# A nanobody against the FtsQ POTRA domain

The target was the POTRA domain of cell division protein FtsQ from Chloroflexus aurantiacus.

Target sequence: FRVQTVEVVGAEFLSPERIVAAVPLRGLPIWLVDEEQAVAPLLTSPFVEEARLTLSLPDRARIVIVER

Starting nanobody: DVQLVESGGGLVQPGGSLRLSCAASGFTSSIAKMGWFRQAPGKEREFIGAINRGGDSKYYAVSEKGRFTISRDNSKNTLYLQMNSLRPEDTAVYYCAASLDKELDTLREGSFDYWGQGTLVTVSS

Co-folded model of the target and the binder:
């Protein structure tokens, strides 16, 4: 079970493609991904209020962003 | 010569489901990104979701709360929107949009170069 599909929810002003690039998940085994550590780079942005990662079998990752 | 044609709109009861399709034709280059927007009477056009060329990155507005799923079939140059748990507030004209650019700056209507004519979805008992 490896990450193949990445979904981004809530990116209105931030570049959605840069968000995906900042959290490089594709190809990683789902059970090896630390959800909190994976989104930590997003939280360094002054434009991100919250970021959360949810993993769903067999291959989906969902990043929910709350912009400031 | 470039054309986007939406289909699948209609009347549906609250709580129902509907799948919209958008057929793309006349493109001389591969379509990089496609998306769905909607416009309710008296309101501004609203972003619903978008998908990249490979189909492996999907982007959604917060307002949809997981009720809608975007997908594409590149062999048919067709974009889909699966809408579940429909509410009267989802009544709108739904538009397909496409971009040939390699990277989206934002998910706003200005980032999309081509637009369909729209398909009406009415959610009412």
């Amino acid at each position: 079970f490896r990450v193949q599909t990445v979904e981004v929810v809530g990116a209105e002003f931030l570049s959605p493609e840069r968000i995906v690039a900042a959290v490089p998940l594709r190809g990683l085994p789902i059970w090896l991904v630390d959800e909190e550590q994976a989104v930590a780079p997003l939280l360094t942005s002054p434009f991100v209020e919250e970021a959360r990662l949810t993993l769903s079998l067999p291959d989906r990752a969902r990043i929910v962003i709350v912009e400031r | 010569d470039v054309q986007l044609v939406e289909s699948g709109g209609g009347l549906v009861q609250p709580g129902g489901s509907l799948r919209l399709s958008c057929a793309a034709s006349g493109f001389t280059s591969s379509i990089a990104k496609m998306g769905w927007f909607r416009q309710a009477p008296g309101k501004e056009r609203e972003f619903i979701g978008a998908i990249n060329r490979g189909g492996d990155s999907k982007y959604y507005a917060v307002s949809e709360k997981g009720r809608f799923t975007i997908s594409r079939d590149n062999s048919k140059n067709t974009l889909y929107l699966q809408m579940n748990s429909l509410r009267p507030e989802d009544t709108a004209v739904y538009y397909c949009a496409a971009s040939l650019d390699k990277e989206l700056d934002t998910l706003r209507e200005g980032s999309f170069d081509y637009w369909g004519q729209g398909t009406l979805v009415t959610v009412s008992s």

All structures and binding effects described here came from computation, not from measurement.

## Y to M at position 59, K to N at 102, L to K at 104

These replacements were examined together, and predicted binding was diminished. In the starting binder, Y59 of CDR2 rested against target V8 and P16. In CDR3, K102 grazed target E17, and L104 made a backbone hydrogen bond to it. The candidate could not be placed reliably, so the cause remained unknown.

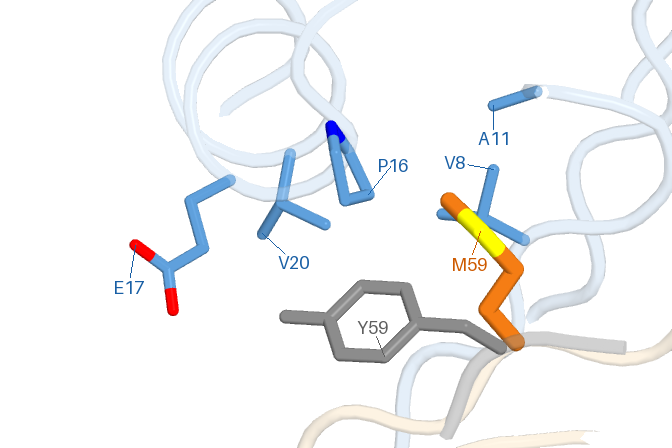
Y to M at position 59, overlaid on the earlier pose, with the old side chain gray, the new orange, and target V8, P16 and V20 among the residues in blue. Each close-up shows one of several predicted models, with close polar atoms joined by dashes; only those that persist from model to model count as bonds in the text.

## K to I at position 33, L to F at 107

What this pair did to modelled binding was reduce it. Binder K33 in CDR1 had formed a salt bridge with target E17, and L107 in CDR3 had lain against target P16. No dependable pose emerged, but lost charge or added bulk might have been responsible.

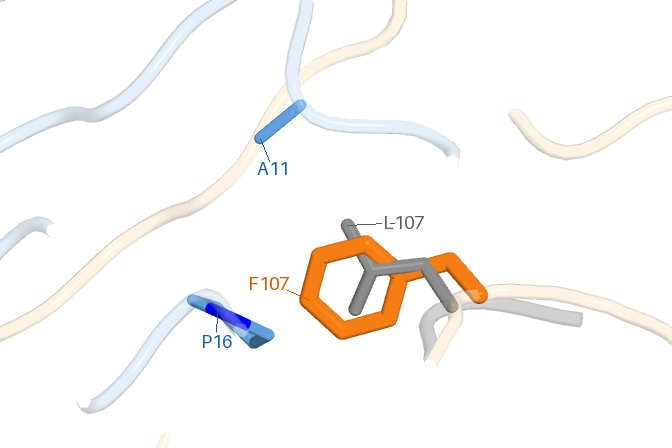
L to F at position 107, beside target A11 and P16.

## K to E at position 58, R to W at 108

The prediction was that these replacements weakened binding. Binder K58 in CDR2 had paired its backbone with target V6 and V8 while touching E7, and R108 in CDR3 had met target F13. The new geometry was uncertain, though target E7 could have repelled a glutamate.

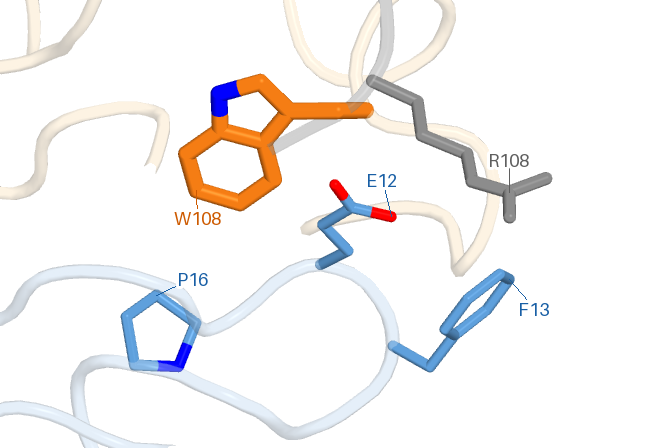
R to W at position 108, overlaid on the earlier pose near target E12, F13 and P16.

## K to R at position 58, D to S at 105

When this candidate was examined, computed binding was enhanced, and it became the incumbent. Binder R58 kept the backbone pairing and reached target T5 as well as E7. In CDR3, S105 only brushed target F13 through P16, but neighbouring L104 gained a backbone hydrogen bond to target S15. Either arginine's reach or a resettled loop could have helped.

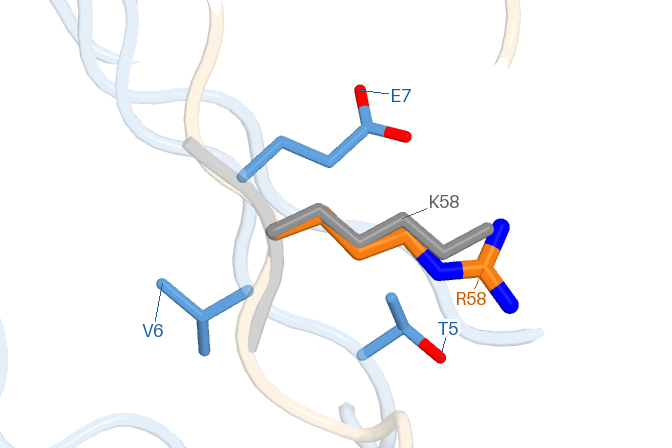
K to R at position 58, beside target T5, V6 and E7.

## Y to F at position 59, E to R at 103

Relative to the incumbent, this pair reduced predicted binding. Binder Y59, seated against target V8, P16 and V20, lost its hydroxyl, while CDR3 position 103, at the fringe of target E17, reversed its charge. Arginine looked complementary to that glutamate, but there was no trustworthy pose to explain the decline.

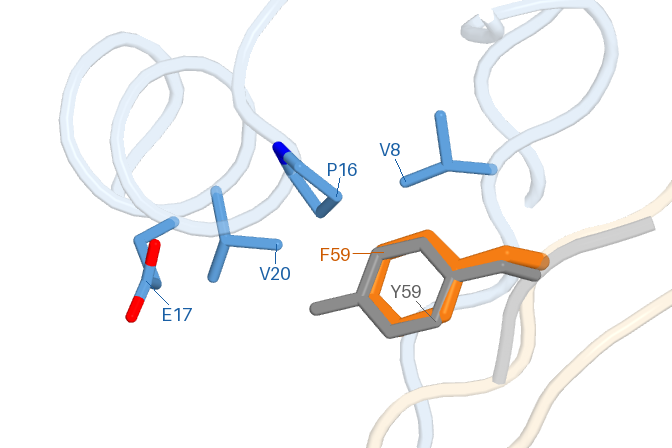
Y to F at position 59, beside target V8, P16 and V20.

## K to Y at position 33, S to K at 57, R to K at 58

These replacements were expected to weaken binding greatly. Binder K33 had paired with target E17, R58 had touched target T5 and E7, and S57 in CDR2 had hydrogen-bonded to target R26. Placement was unreliable, although repulsion between the new K57 and target R26 was plausible.

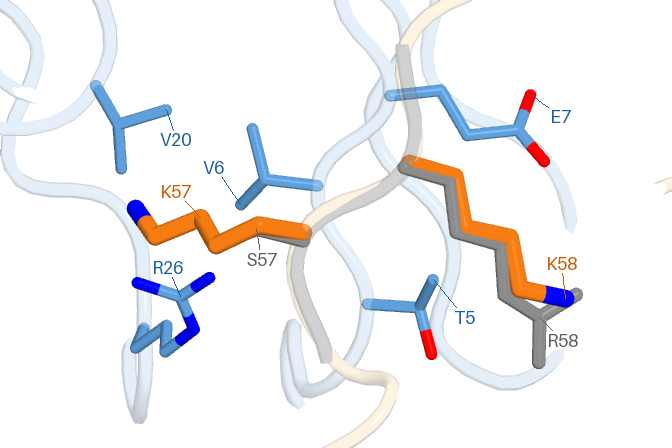
R to K at position 58 and S to K at 57, overlaid on the earlier pose near target T5, E7 and R26.

## D to R at position 56, S to F at 105

Here modelled binding was sharply diminished. Binder D56 in CDR2 had joined the backbone of target V6 and formed a salt bridge with R26. Charge reversal may have made that attraction repulsive, or phenylalanine may have crowded CDR3; no secure pose distinguished the two.

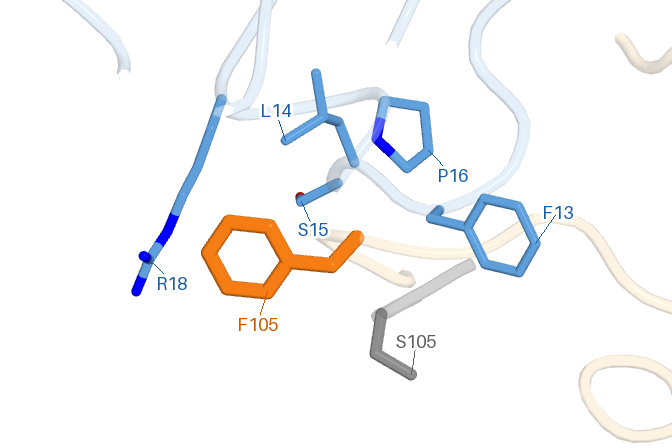
S to F at position 105, overlaid on the earlier pose near target F13, S15 and P16.

## D to E at position 56, Y to S at 59

What this candidate did to computed binding was cut it severely. Glutamate retained the charge suited to target R26 but lengthened the side chain, while serine removed the ring covering target V8, P16 and V20. With the pose unresolved, neither could be singled out.

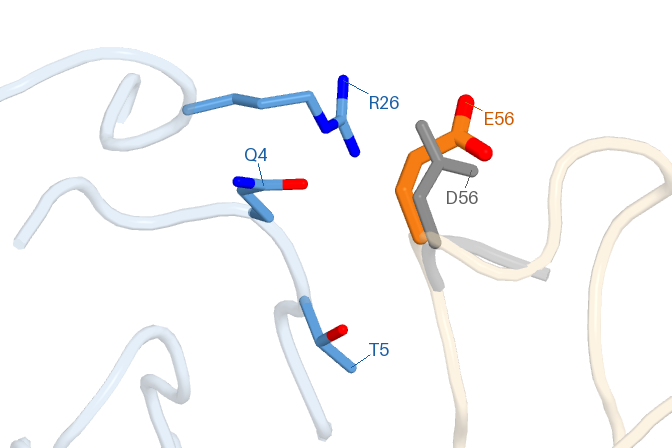
D to E at position 56, beside target Q4, T5 and R26.

## Y to M at position 59, S to R at 105

The forecast for this pair was much weaker binding. A flexible chain replaced the binder's ring against target V8, P16 and V20, and a long cation replaced the serine skirting target F13 through P16. Either might have spoiled the fit, but no reliable arrangement was found.

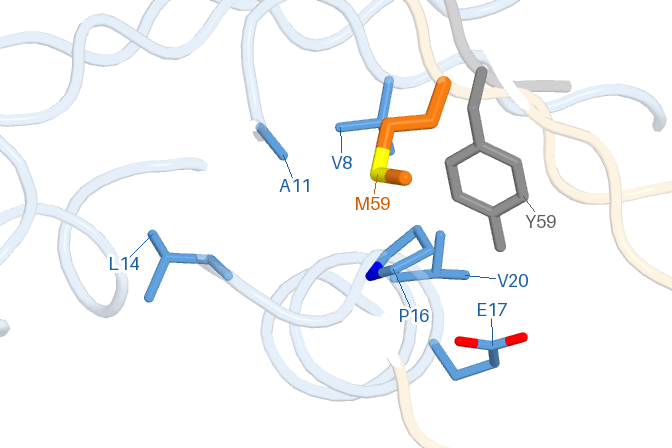
Y to M at position 59, beside target V8, P16 and V20.

## K to I at position 33, L to I at 104, L to F at 107

With this combination, predicted binding was diminished. Binder I33 could not supply the salt bridge to target E17, and the other replacements reshaped CDR3 beside target S15, P16 and E17. As before, I33 and F107 accompanied an uncertain pose, leaving their effects unseparated.

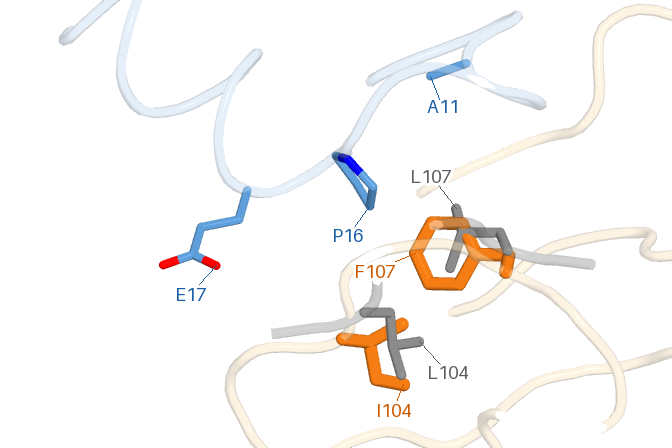
L to I at position 104 and L to F at 107, beside target A11, P16 and E17.

## D to N at position 56, R to H at 58

The effect on modelled binding was a large reduction. Neutral asparagine could not preserve the salt bridge to target R26, and histidine offered less reach toward target T5 and E7. Both explanations remained conjecture without a credible pose.

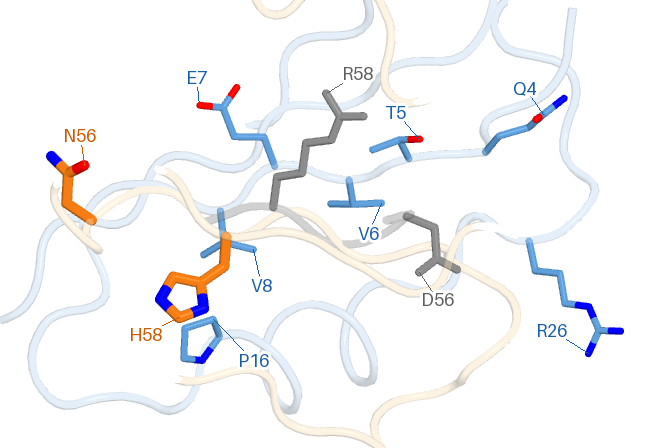
R to H at position 58 and D to N at 56, beside target T5, E7 and R26.

## S to T at position 57, Y to K at 59, R to Y at 108

The expectation was that this candidate bound far more weakly. Binder S57 had engaged target R26, and R108 had leaned on target F13. Lysine at 59 would have brought charge to nonpolar target V8, P16 and V20, a likely cost, although the complex could not be confidently modelled.

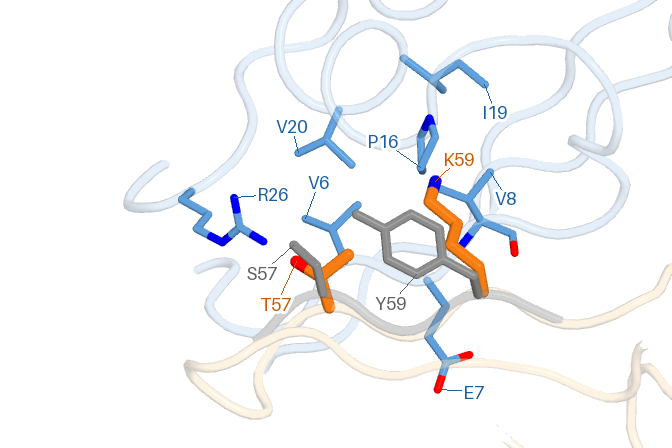
Y to K at position 59 and S to T at 57, overlaid on the earlier pose near target V8, P16, V20 and R26.

## K to Y at position 33, R to K at 58

When this pair was examined, predicted binding was greatly enhanced, and the candidate became the incumbent. Binder Y33 exchanged the salt bridge with target E17 for packing against P16, whose ring suits an aromatic partner. The restored K58 kept its backbone pairing. Binder Y59 gained a hydrogen bond to the backbone of target P16, L104 settled against that proline, and S105 paired backbones with target S15.

Closer enclosure of the proline probably contributed. The earlier candidate carrying this pair had differed only by S to K at position 57, which isolated that lysine as harmful.

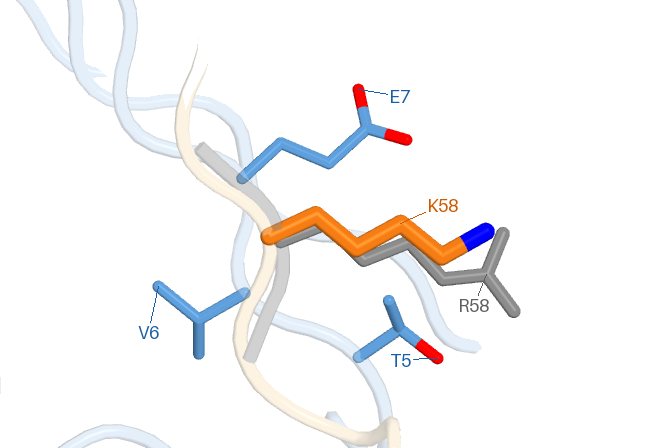
R to K at position 58, beside target T5, V6 and E7.

## E to Y at position 103, T to F at 106

What these CDR3 replacements did to computed binding was reduce it steeply. Binder Y103 removed a like charge near target E17 but scarcely touched it, and F106 kept threonine's contact with target F13. Meanwhile, binder Y33 left target P16, and Y59 and L104 lost hydrogen bonds to target P16 and S15, respectively. The added bulk may have unsettled its surroundings.

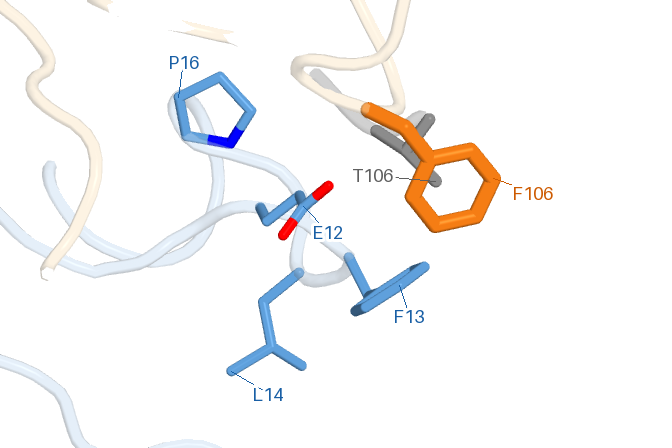
T to F at position 106, beside target E12, F13 and P16.

## Y to W at position 59, R to F at 108

This pair was predicted to weaken binding markedly. Binder W59 still covered target V8, P16 and V20 but lost tyrosine's hydrogen bond. Likewise, F108 retained target F13 but forfeited the incumbent's salt bridge with target E12. Binder Y33 and T106 also lost packing, although K58 gained contact with target E7. Aromatic surface apparently did not compensate for these losses.

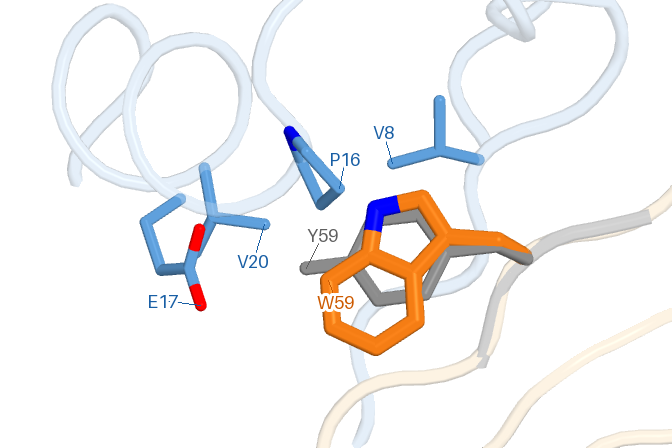
Y to W at position 59, beside target V8, P16 and V20.

## Y to M at position 59, L to F at 104

Here predicted binding was heavily diminished. Binder Y59 and L104 had both pressed against target P16. Methionine lacked the hydroxyl and phenylalanine needed more room, so the enclosure may have broken, but the candidate's position was too uncertain to tell.

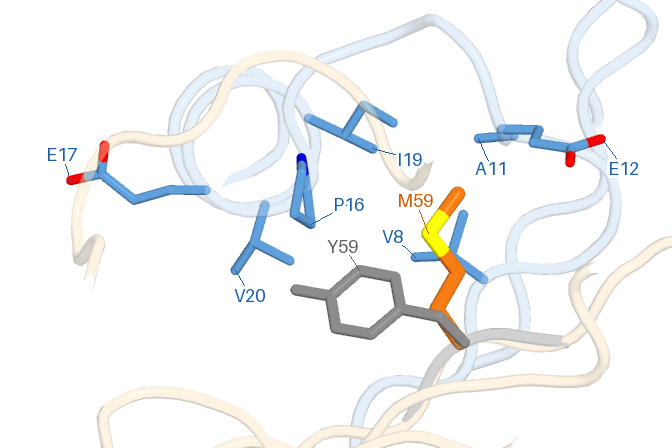
Y to M at position 59, overlaid on the earlier pose near target V8, P16 and V20.

## S to Y at position 57, S to D at 105, T to S at 106

Relative to the incumbent, this candidate improved modelled binding, and its replacements were kept. Binder Y57 traded a hydrogen bond to target R26 for packing across V6, V20 and R26. Binder D105 maintained the backbone bond with target S15, and S106 still met target F13. Binder Y59 lost its hydrogen bond to target P16 and its contact with V20. The new ring plausibly outweighed those losses, though it was never tested alone.

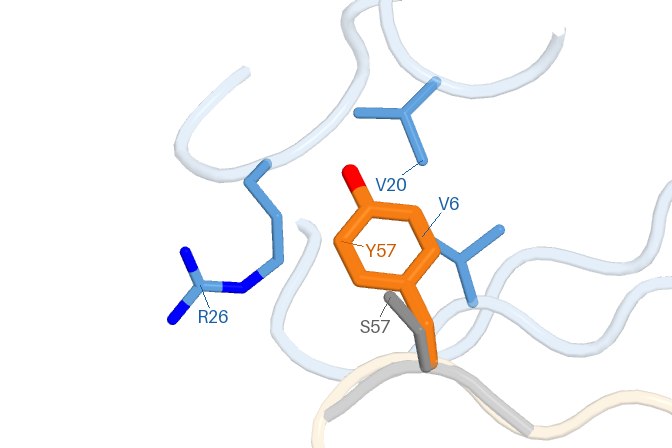
S to Y at position 57, beside target V6, V20 and R26.

## The resulting design and the target's preferences

The last incumbent was the best overall, with predicted binding far stronger than at the start. Positions 58 and 105 had reverted, leaving K to Y at position 33, S to Y at 57 and T to S at 106.

Final nanobody: DVQLVESGGGLVQPGGSLRLSCAASGFTSSIAYMGWFRQAPGKEREFIGAINRGGDYKYYAVSEKGRFTISRDNSKNTLYLQMNSLRPEDTAVYYCAASLDKELDSLREGSFDYWGQGTLVTVSS

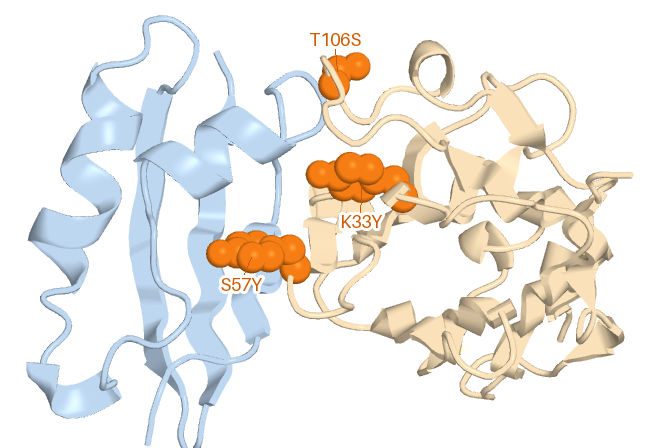
The final complex, with the target pale blue, the binder pale orange and side chains differing from the start as orange spheres.

The predictions favored a binder whose positions 56, 58 and 60 paired backbones with target V6, V8 and G10. Along that stretch, they preferred aspartate at 56 opposite target R26, tyrosine at 57 over target V6 and V20, and lysine or arginine at 58. Target P16 was best surrounded by tyrosines at binder positions 33 and 59 and leucines at 104 and 107. Small polar residues suited 105 and 106, while binder R108 served both target E12 and F13.

The predictions disfavored lysine at binder position 57. Every candidate that replaced D56, Y59, L104, L107 or R108, or put a bulky residue at 103, 105 or 106, also fared worse, although these replacements came in combinations and their individual costs remained uncertain.